The target is the SH3 domain of rat Caskin-1: SAALQVRATKDYCNNYDLTSLNVKAGDIITVLEQHPDGRWKGCIHDNRTGNDRVGYFPSSLGEAIVK

The starting binder is a nanobody, numbered sequentially along its chain: QVQLVESGGGLVQPGGSLRLSCAASGSIGRVELKGWYRQAPGKQRELVAHILSGGGTIYADSVKGRFTISRDNAKNTVYLQMNSLKPEDTAVYYCNELRITVDPDGSGRFNAVSSWGQGTQVTVSS

Predicted complex (target, then binder):
Amino acid sequence: SAALQVRATKDYCNNYDLTSLNVKAGDIITVLEQHPDGRWKGCIHDNRTGNDRVGYFPSSLGEAIVK
Amino acid sequence: QVQLVESGGGLVQPGGSLRLSCAASGSIGRVELKGWYRQAPGKQRELVAHILSGGGTIYADSVKGRFTISRDNAKNTVYLQMNSLKPEDTAVYYCNELRITVDPDGSGRFNAVSSWGQGTQVTVSS
Repeated sequence: SAALQVRATKDYCNNYDLTSLNVKAGDIITVLEQHPDGRWKGCIHDNRTGNDRVGYFPSSLGEAIVK
Repeated sequence: QVQLVESGGGLVQPGGSLRLSCAASGSIGRVELKGWYRQAPGKQRELVAHILSGGGTIYADSVKGRFTISRDNAKNTVYLQMNSLKPEDTAVYYCNELRITVDPDGSGRFNAVSSWGQGTQVTVSS
């Protein structure tokens, strides 16, 4: 089955929560875990560097990508 | 710490099939996803497929319907079944793992660790 990916519709940054994922509008987030309280774990892969960033973001941040 | 070893590459005619394997060793962190990338001469490395720890998959558009990623968690191995191979699939194929660790200082911060294999050559040519 296909993995869930979302496209961020707005910026998100929470410098007070070290588990949070910094996100820019337009970023594609691969959803790793969906928690019922709406706190989702995702990753963003940087194709240029090969580096990944992982953290929590609000489920309201993005729209599901239909493929 | 984490070593990834690819196998299964080779020379195959167009329309043929190959199955790549990638065995992982090492125990650091928690595996979040495994994947395959490829790099053709003179081109940038590109994603081929990911498989998440929960089983979800992502494929590049150019390989959908022809390639299948799968895994065997008991063997710490990820596979790429490549069918209907085309000359444009010719590349060095690299396996990749994303693992996360949590800082021991109690902060809860995630550290992402990407590991890469040495690569295996796939050549599709008549």

All structures and outcomes here come from a structural model, so they are plausible predictions that no experiment has checked.

## Mutant 1: Arg30 and Ala112

Compared with the starting sequence, is binding predicted to improve with glycine in place of Arg30 and methionine in place of Ala112?

No, it is predicted to decline. In the parent sequence, Arg30 in CDR1 forms a salt bridge with target Glu33, though it also lies near the like-charged Lys41, and Ala112 in CDR3 rests against target Asp52. The mutant cannot be placed reliably on the target. Glycine gives up the charge pair and methionine may crowd its neighbours, but either could be responsible. Both mutations are dropped.

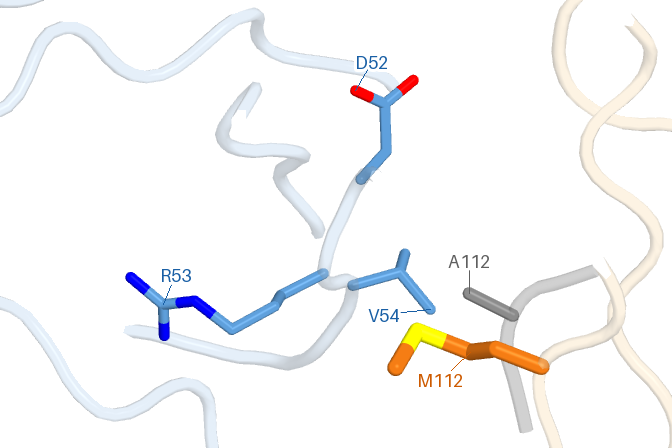
Methionine in place of Ala112 near target Asp52, Arg53 and Val54, with the old side chain gray, the new one orange and the target's residues blue. Each close-up shows one of several predicted models, with close polar atoms joined by dashes; the description keeps to bonds found in a majority of the models.

## Mutant 2: Leu98

How is predicted binding affected by glutamate in place of Leu98?

Negatively, and by a wide margin. This CDR3 leucine sits against target Cys43 and Asp52, and with glutamate the model finds no convincing arrangement of the complex. Burying a negative charge beside an aspartate is probably costly, so leucine stays.

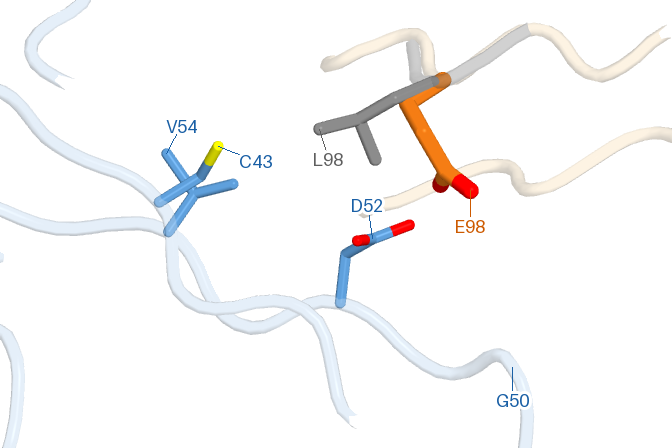
Glutamate in place of Leu98, laid onto the parent's pose, with target Cys43, Gly50, Asp52 and Val54.

## Mutant 3: Gly56

Does aspartate in place of Gly56 help, hurt or leave predicted binding alone?

It is about neutral. Gly56 in CDR2 only grazes the target's first residues, Ser1, Ala2 and Ala3. Aspartate lies more closely against them and hydrogen-bonds to Ser1, but the binder's neighbouring Thr57 loses a hydrogen bond to the Ser1 backbone. The gain and loss may cancel, and the parent sequence is unchanged.

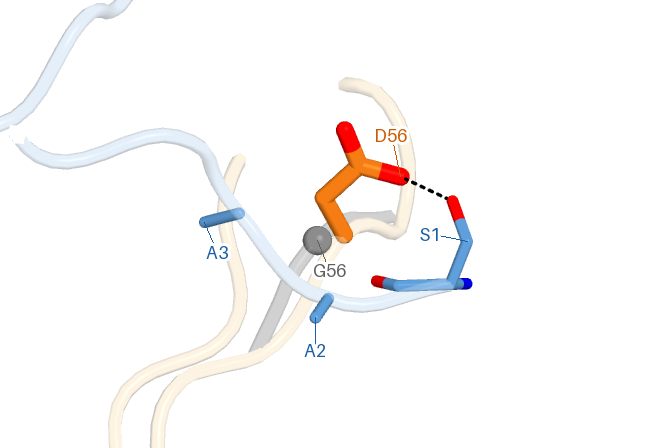
Aspartate in place of Gly56, beside target Ser1, Ala2 and Ala3.

## Mutant 4: Ile100

True or false: relative to the parent sequence, valine in place of Ile100 is expected to favor binding.

True. Both side chains pack against target Val54 from CDR3, so the mutation keeps this hydrophobic contact with one carbon fewer. Elsewhere, the binder's framework Trp116 gains contact with target His45. The smaller residue may let the surfaces settle together more closely. This mutant becomes the parent sequence.

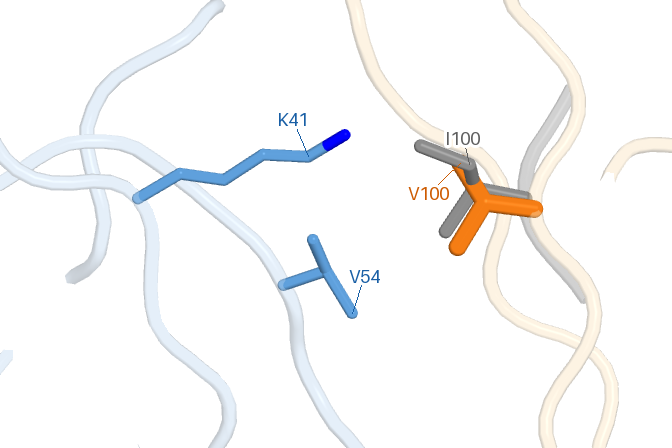
Valine in place of Ile100, with target Lys41 and Val54.

## Mutant 5: Leu98 and Phe110

With valine in place of Leu98 and leucine in place of Phe110, is predicted binding increased, decreased or unchanged?

Increased. Val98 still touches target Asp52 but gives up Cys43, which the binder's Leu33 now contacts. Further along CDR3, Phe110 lies against target Lys41, Val54, Gly55 and Tyr56; leucine keeps Val54 and Tyr56, leaves the others and reaches Thr19. The binder's Arg45 also gains a backbone hydrogen bond to target Asn47, and its Ala112 meets target Arg53.

Trimming these side chains seems to allow a better overall fit, although this mutant cannot separate their effects. Both mutations are carried forward.

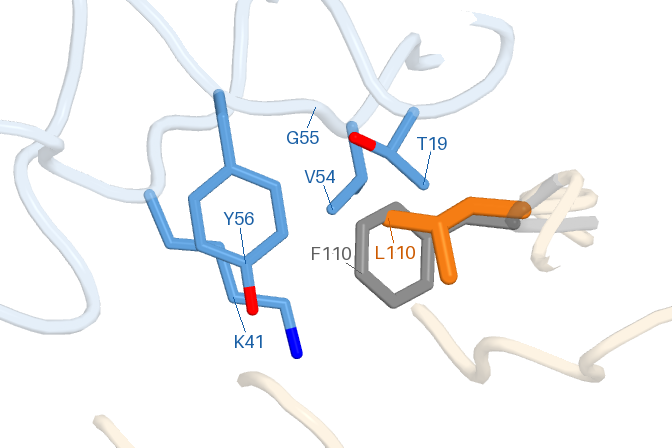
Leucine in place of Phe110, with target Thr19, Lys41, Val54, Gly55 and Tyr56.

## Mutant 6: Val98

Does the model expect tyrosine in place of Val98 to improve on the parent sequence?

No, it expects a steep decline in binding. Valine fits against target Asp52, whereas the tyrosine mutant has no dependable pose. There is probably too little room here for an aromatic ring, and valine is retained.

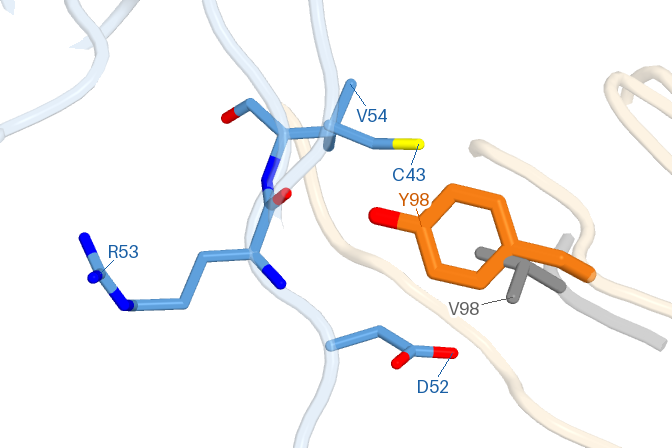
Tyrosine in place of Val98, with target Cys43, Asp52, Arg53 and Val54.

## Mutant 7: Ser114

How does threonine in place of Ser114 affect modelled binding?

Positively. Serine, near the end of CDR3, hydrogen-bonds to both the backbone and the side chain of target Asp52, and threonine does the same. The contacts therefore do not explain the gain, though threonine's branched side chain may hold the local backbone and hydroxyl more steadily. Thr114 joins the parent sequence.

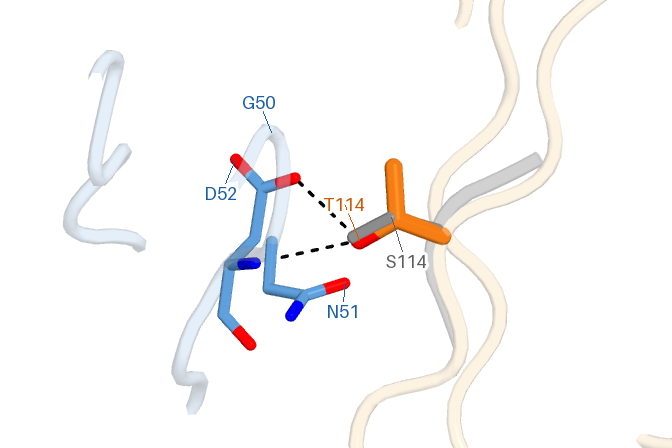
Threonine in place of Ser114, with target Gly50, Asn51 and Asp52.

## Mutant 8: Gly56 and Leu110

Is the pairing of serine in place of Gly56 with isoleucine in place of Leu110 predicted to help, hurt or be neutral?

It comes out roughly neutral. Serine rests on target Ala3, where glycine only brushes Ser1 and Ala3. Leu110 in the current parent touches target Thr19 and Tyr56, and isoleucine keeps these while adding Val54. The extra contact brings no clear benefit, and neither mutation is kept.

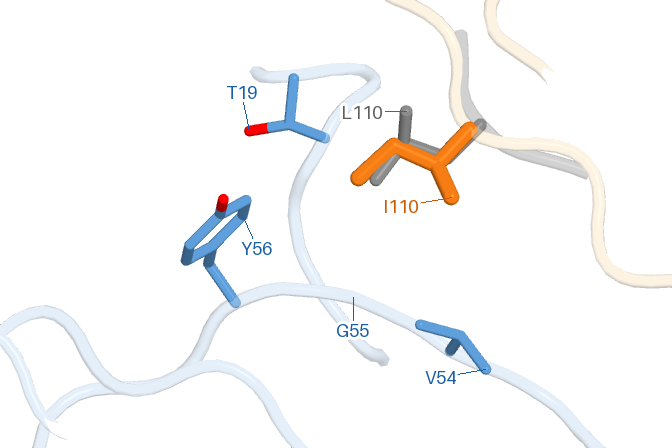
Isoleucine in place of Leu110, with target Thr19, Val54, Gly55 and Tyr56.

## Mutant 9: Gly56

True or false: serine in place of Gly56, on its own, would favor binding in the model.

False; predicted binding is essentially unaffected. Serine again turns a glancing contact into packing against target Ala3. Since aspartate is also neutral, this position appears tolerant of small polar residues. The result further suggests that isoleucine at 110 is about as good as leucine. Glycine stays.

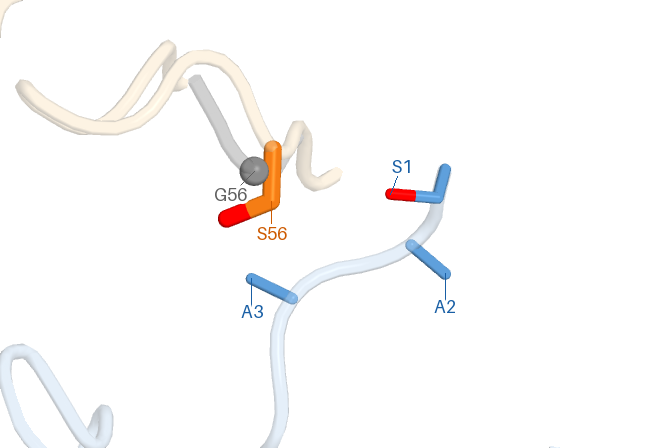
Serine in place of Gly56, beside target Ser1, Ala2 and Ala3.

## Mutant 10: Val98

Does leucine in place of Val98 leave computed binding increased, decreased or unchanged?

Decreased. Restoring the original leucine keeps the contact with target Asp52 and regains Cys43, and the binder's Ala112 also touches Asp52. However, the binder's Leu33 loses Cys43, its Thr114 loses the hydrogen bond to the Asp52 backbone, and its Trp116 comes away from target Gly50.

The longer side chain seems to gain its contact at its neighbours' expense. This single mutation supports valine's own worth at 98, and the parent sequence keeps it.

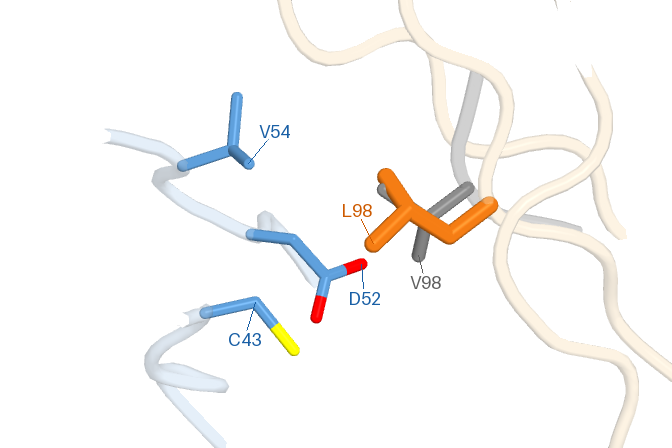
Leucine in place of Val98, with target Cys43, Asp52 and Val54.

## Mutant 11: Leu110

Is the mutant with histidine in place of Leu110 predicted to bind better than the parent sequence?

No, it is predicted to bind far less well. Histidine still touches target Thr19 but loses Tyr56. The binder's Arg45 and Trp116 lose their contacts with target Asn47 and Gly50, respectively, and its Lys64 comes near the like-charged target Lys67. Phenylalanine, leucine and isoleucine all reach Tyr56, so a polar ring is probably a poor substitute for a hydrophobic side chain here. Leucine remains.

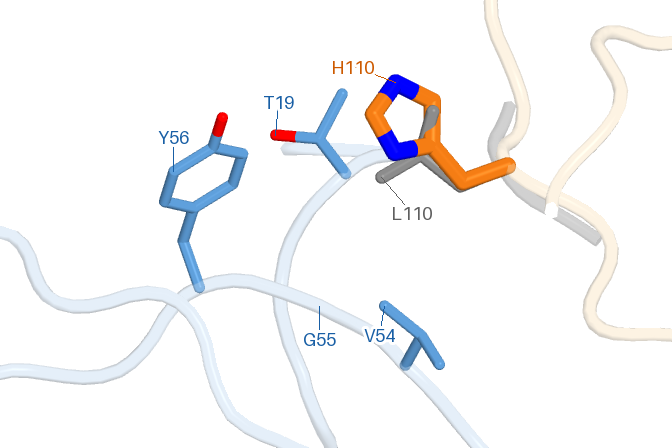
Histidine in place of Leu110, with target Thr19, Val54, Gly55 and Tyr56.

## Mutant 12: Glu32

What does leucine in place of the binder's Glu32 do to expected binding?

It lowers it sharply. This CDR1 glutamate packs against target Leu32 and forms a salt bridge with target Lys41, despite lying near target Glu33. With leucine, the model cannot settle on a binding pose. The charge pair likely matters more than any hydrophobic contact leucine could add, and the mutation is dropped.

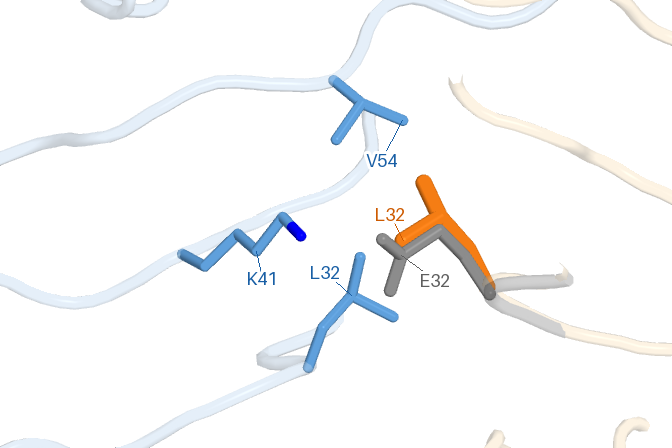
Leucine in place of the binder's Glu32, laid onto the parent's pose, with target Leu32, Lys41 and Val54.

## Mutant 13: Leu33 and Gly55

Taken together, do serine in place of the binder's Leu33 and proline in place of its Gly55 help, hurt or make no difference to predicted binding?

They hurt badly. In the parent sequence, Leu33 in CDR1 covers target Cys43, while Gly55 in CDR2 just skims target Ser1. The mutant has no reliable placement. Serine removes hydrophobic surface and proline restricts the loop's backbone, so the loss cannot be assigned to either alone. Neither is carried forward.

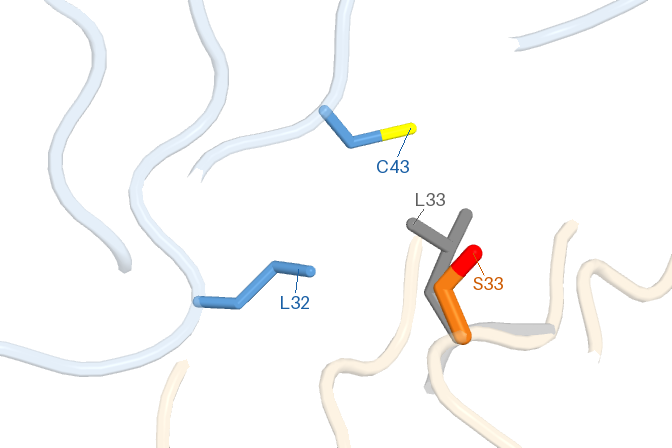
Serine in place of the binder's Leu33, laid onto the parent's pose, with target Leu32 and Cys43.

## Mutant 14: Gly108

True or false: phenylalanine in place of Gly108 is predicted to favor binding.

False; it is predicted to disfavor binding strongly. Glycine at this CDR3 position makes only faint contact with target Thr19. Phenylalanine packs against that residue, but the binder shifts on the target. Its Arg45 loses the backbone hydrogen bond to Asn47, its Arg109 leaves Leu18, and its Ala112 leaves Arg53. The loop may need glycine's small size or its backbone freedom, and Gly108 is kept.

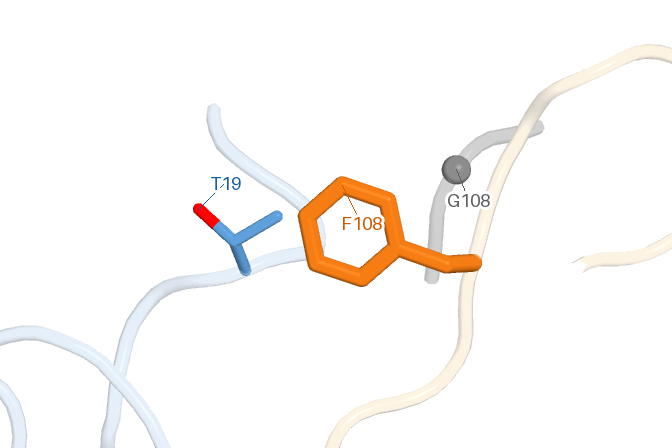
Phenylalanine in place of Gly108, beside target Thr19.

## Mutant 15: Thr114

Is modelled binding increased, decreased or unchanged by asparagine in place of Thr114?

Decreased. Asparagine keeps the hydrogen bond to the backbone of target Asp52 and touches Asn51, but loses the bond to the Asp52 side chain. The binder's Arg45, Ala112 and Trp116 also lose contacts with target Asn47, Arg53 and His45, respectively. A short hydroxyl side chain, as in serine or threonine, seems better placed than an amide to engage this aspartate. Threonine stays.

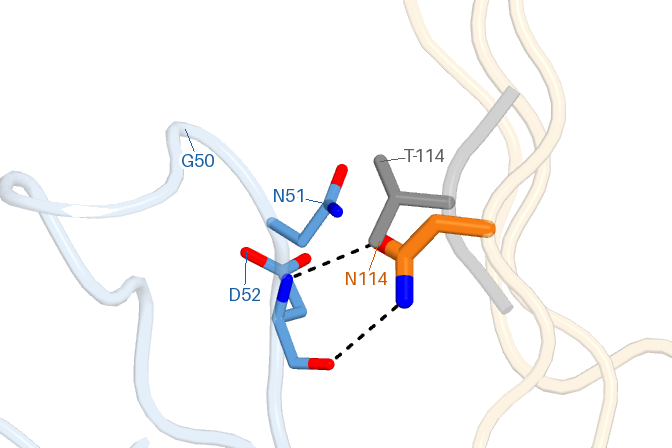
Asparagine in place of Thr114, with target Gly50, Asn51 and Asp52.

## Mutant 16: Ile58

Compared with the parent sequence, does tyrosine in place of Ile58 improve predicted binding?

No, the prediction falls a long way. Ile58 in CDR2 nestles against target Ala3, Gln5 and Thr30. Tyrosine, though larger, only grazes Ala3, Gln5 and Lys67. The binder's Leu52 also loses target Thr30, and its Arg45 loses the backbone bond to Asn47. The flat ring probably cannot sit where the compact, branched isoleucine does, and the mutation is set aside.

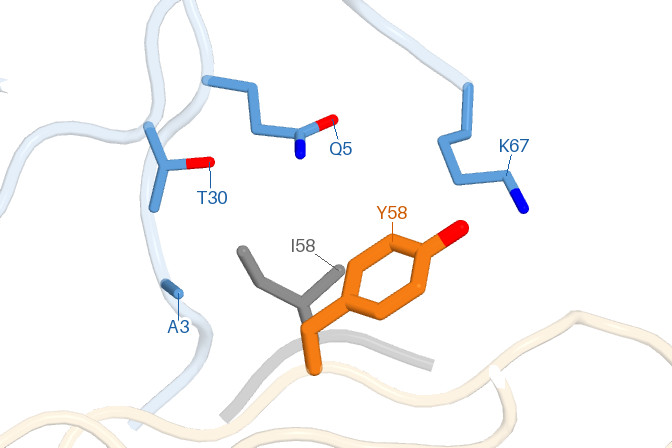
Tyrosine in place of Ile58, with target Ala3, Gln5, Thr30 and Lys67.

## Mutant 17: Leu33

How is computed binding affected by arginine in place of the binder's Leu33?

Very negatively. Arginine forms a salt bridge with target Asp52 but gives up leucine's packing on Cys43. The new charge pair apparently cannot repay the loss of hydrophobic contact and the cost of fitting a long, charged side chain into the interface. This agrees with the result for the double mutant carrying serine here, and leucine is retained.

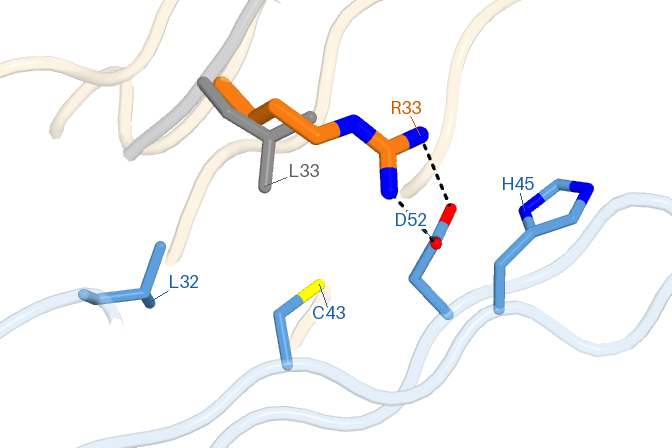
Arginine in place of the binder's Leu33, with target Leu32, Cys43, His45 and Asp52.

## The resulting design

The best design overall is mutant 7, with valine in place of Leu98, valine in place of Ile100, leucine in place of Phe110 and threonine in place of Ser114. It is predicted to bind far better than the starting nanobody, and its interface is modelled with confidence.

Its sequence is: QVQLVESGGGLVQPGGSLRLSCAASGSIGRVELKGWYRQAPGKQRELVAHILSGGGTIYADSVKGRFTISRDNAKNTVYLQMNSLKPEDTAVYYCNEVRVTVDPDGSGRLNAVTSWGQGTQVTVSS

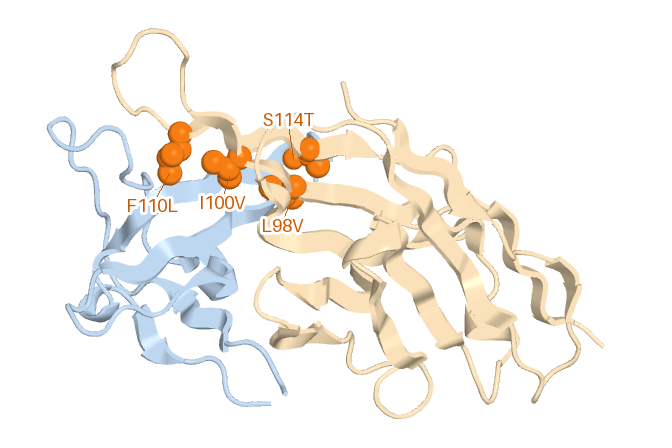
The whole final complex, with the target pale blue, the binder pale orange and the side chains that differ from the start as orange spheres.

## What this target wants

The predictions favor compact hydrophobic side chains along the target's strands. The binder's Leu33 covers Cys43, Val98 sits against Asp52, Val100 meets Val54, and Leu52 and Ile58 pack around Ala3 and Thr30. Position 110 does well with leucine, and apparently isoleucine, against target Thr19 and Tyr56.

The favored polar side chains are the binder's Glu32, paired with target Lys41, and its Thr114, hydrogen-bonded to Asp52. Backbone hydrogen bonds from the binder's Thr57 to Ser1 and Ala3, and from its Arg45 to Asn47, add support, as does framework packing by Tyr37 and Trp116 on target His45. Binder position 56 tolerates glycine, serine or aspartate without predicted gain.

The model disfavors aromatic rings at binder positions 58, 98 and 108, arginine at 33, glutamate at 98, histidine at 110, asparagine at 114 and leucine at 32. A new contact is not enough by itself: the predictions favor side chains that fit while leaving their neighbours' contacts intact.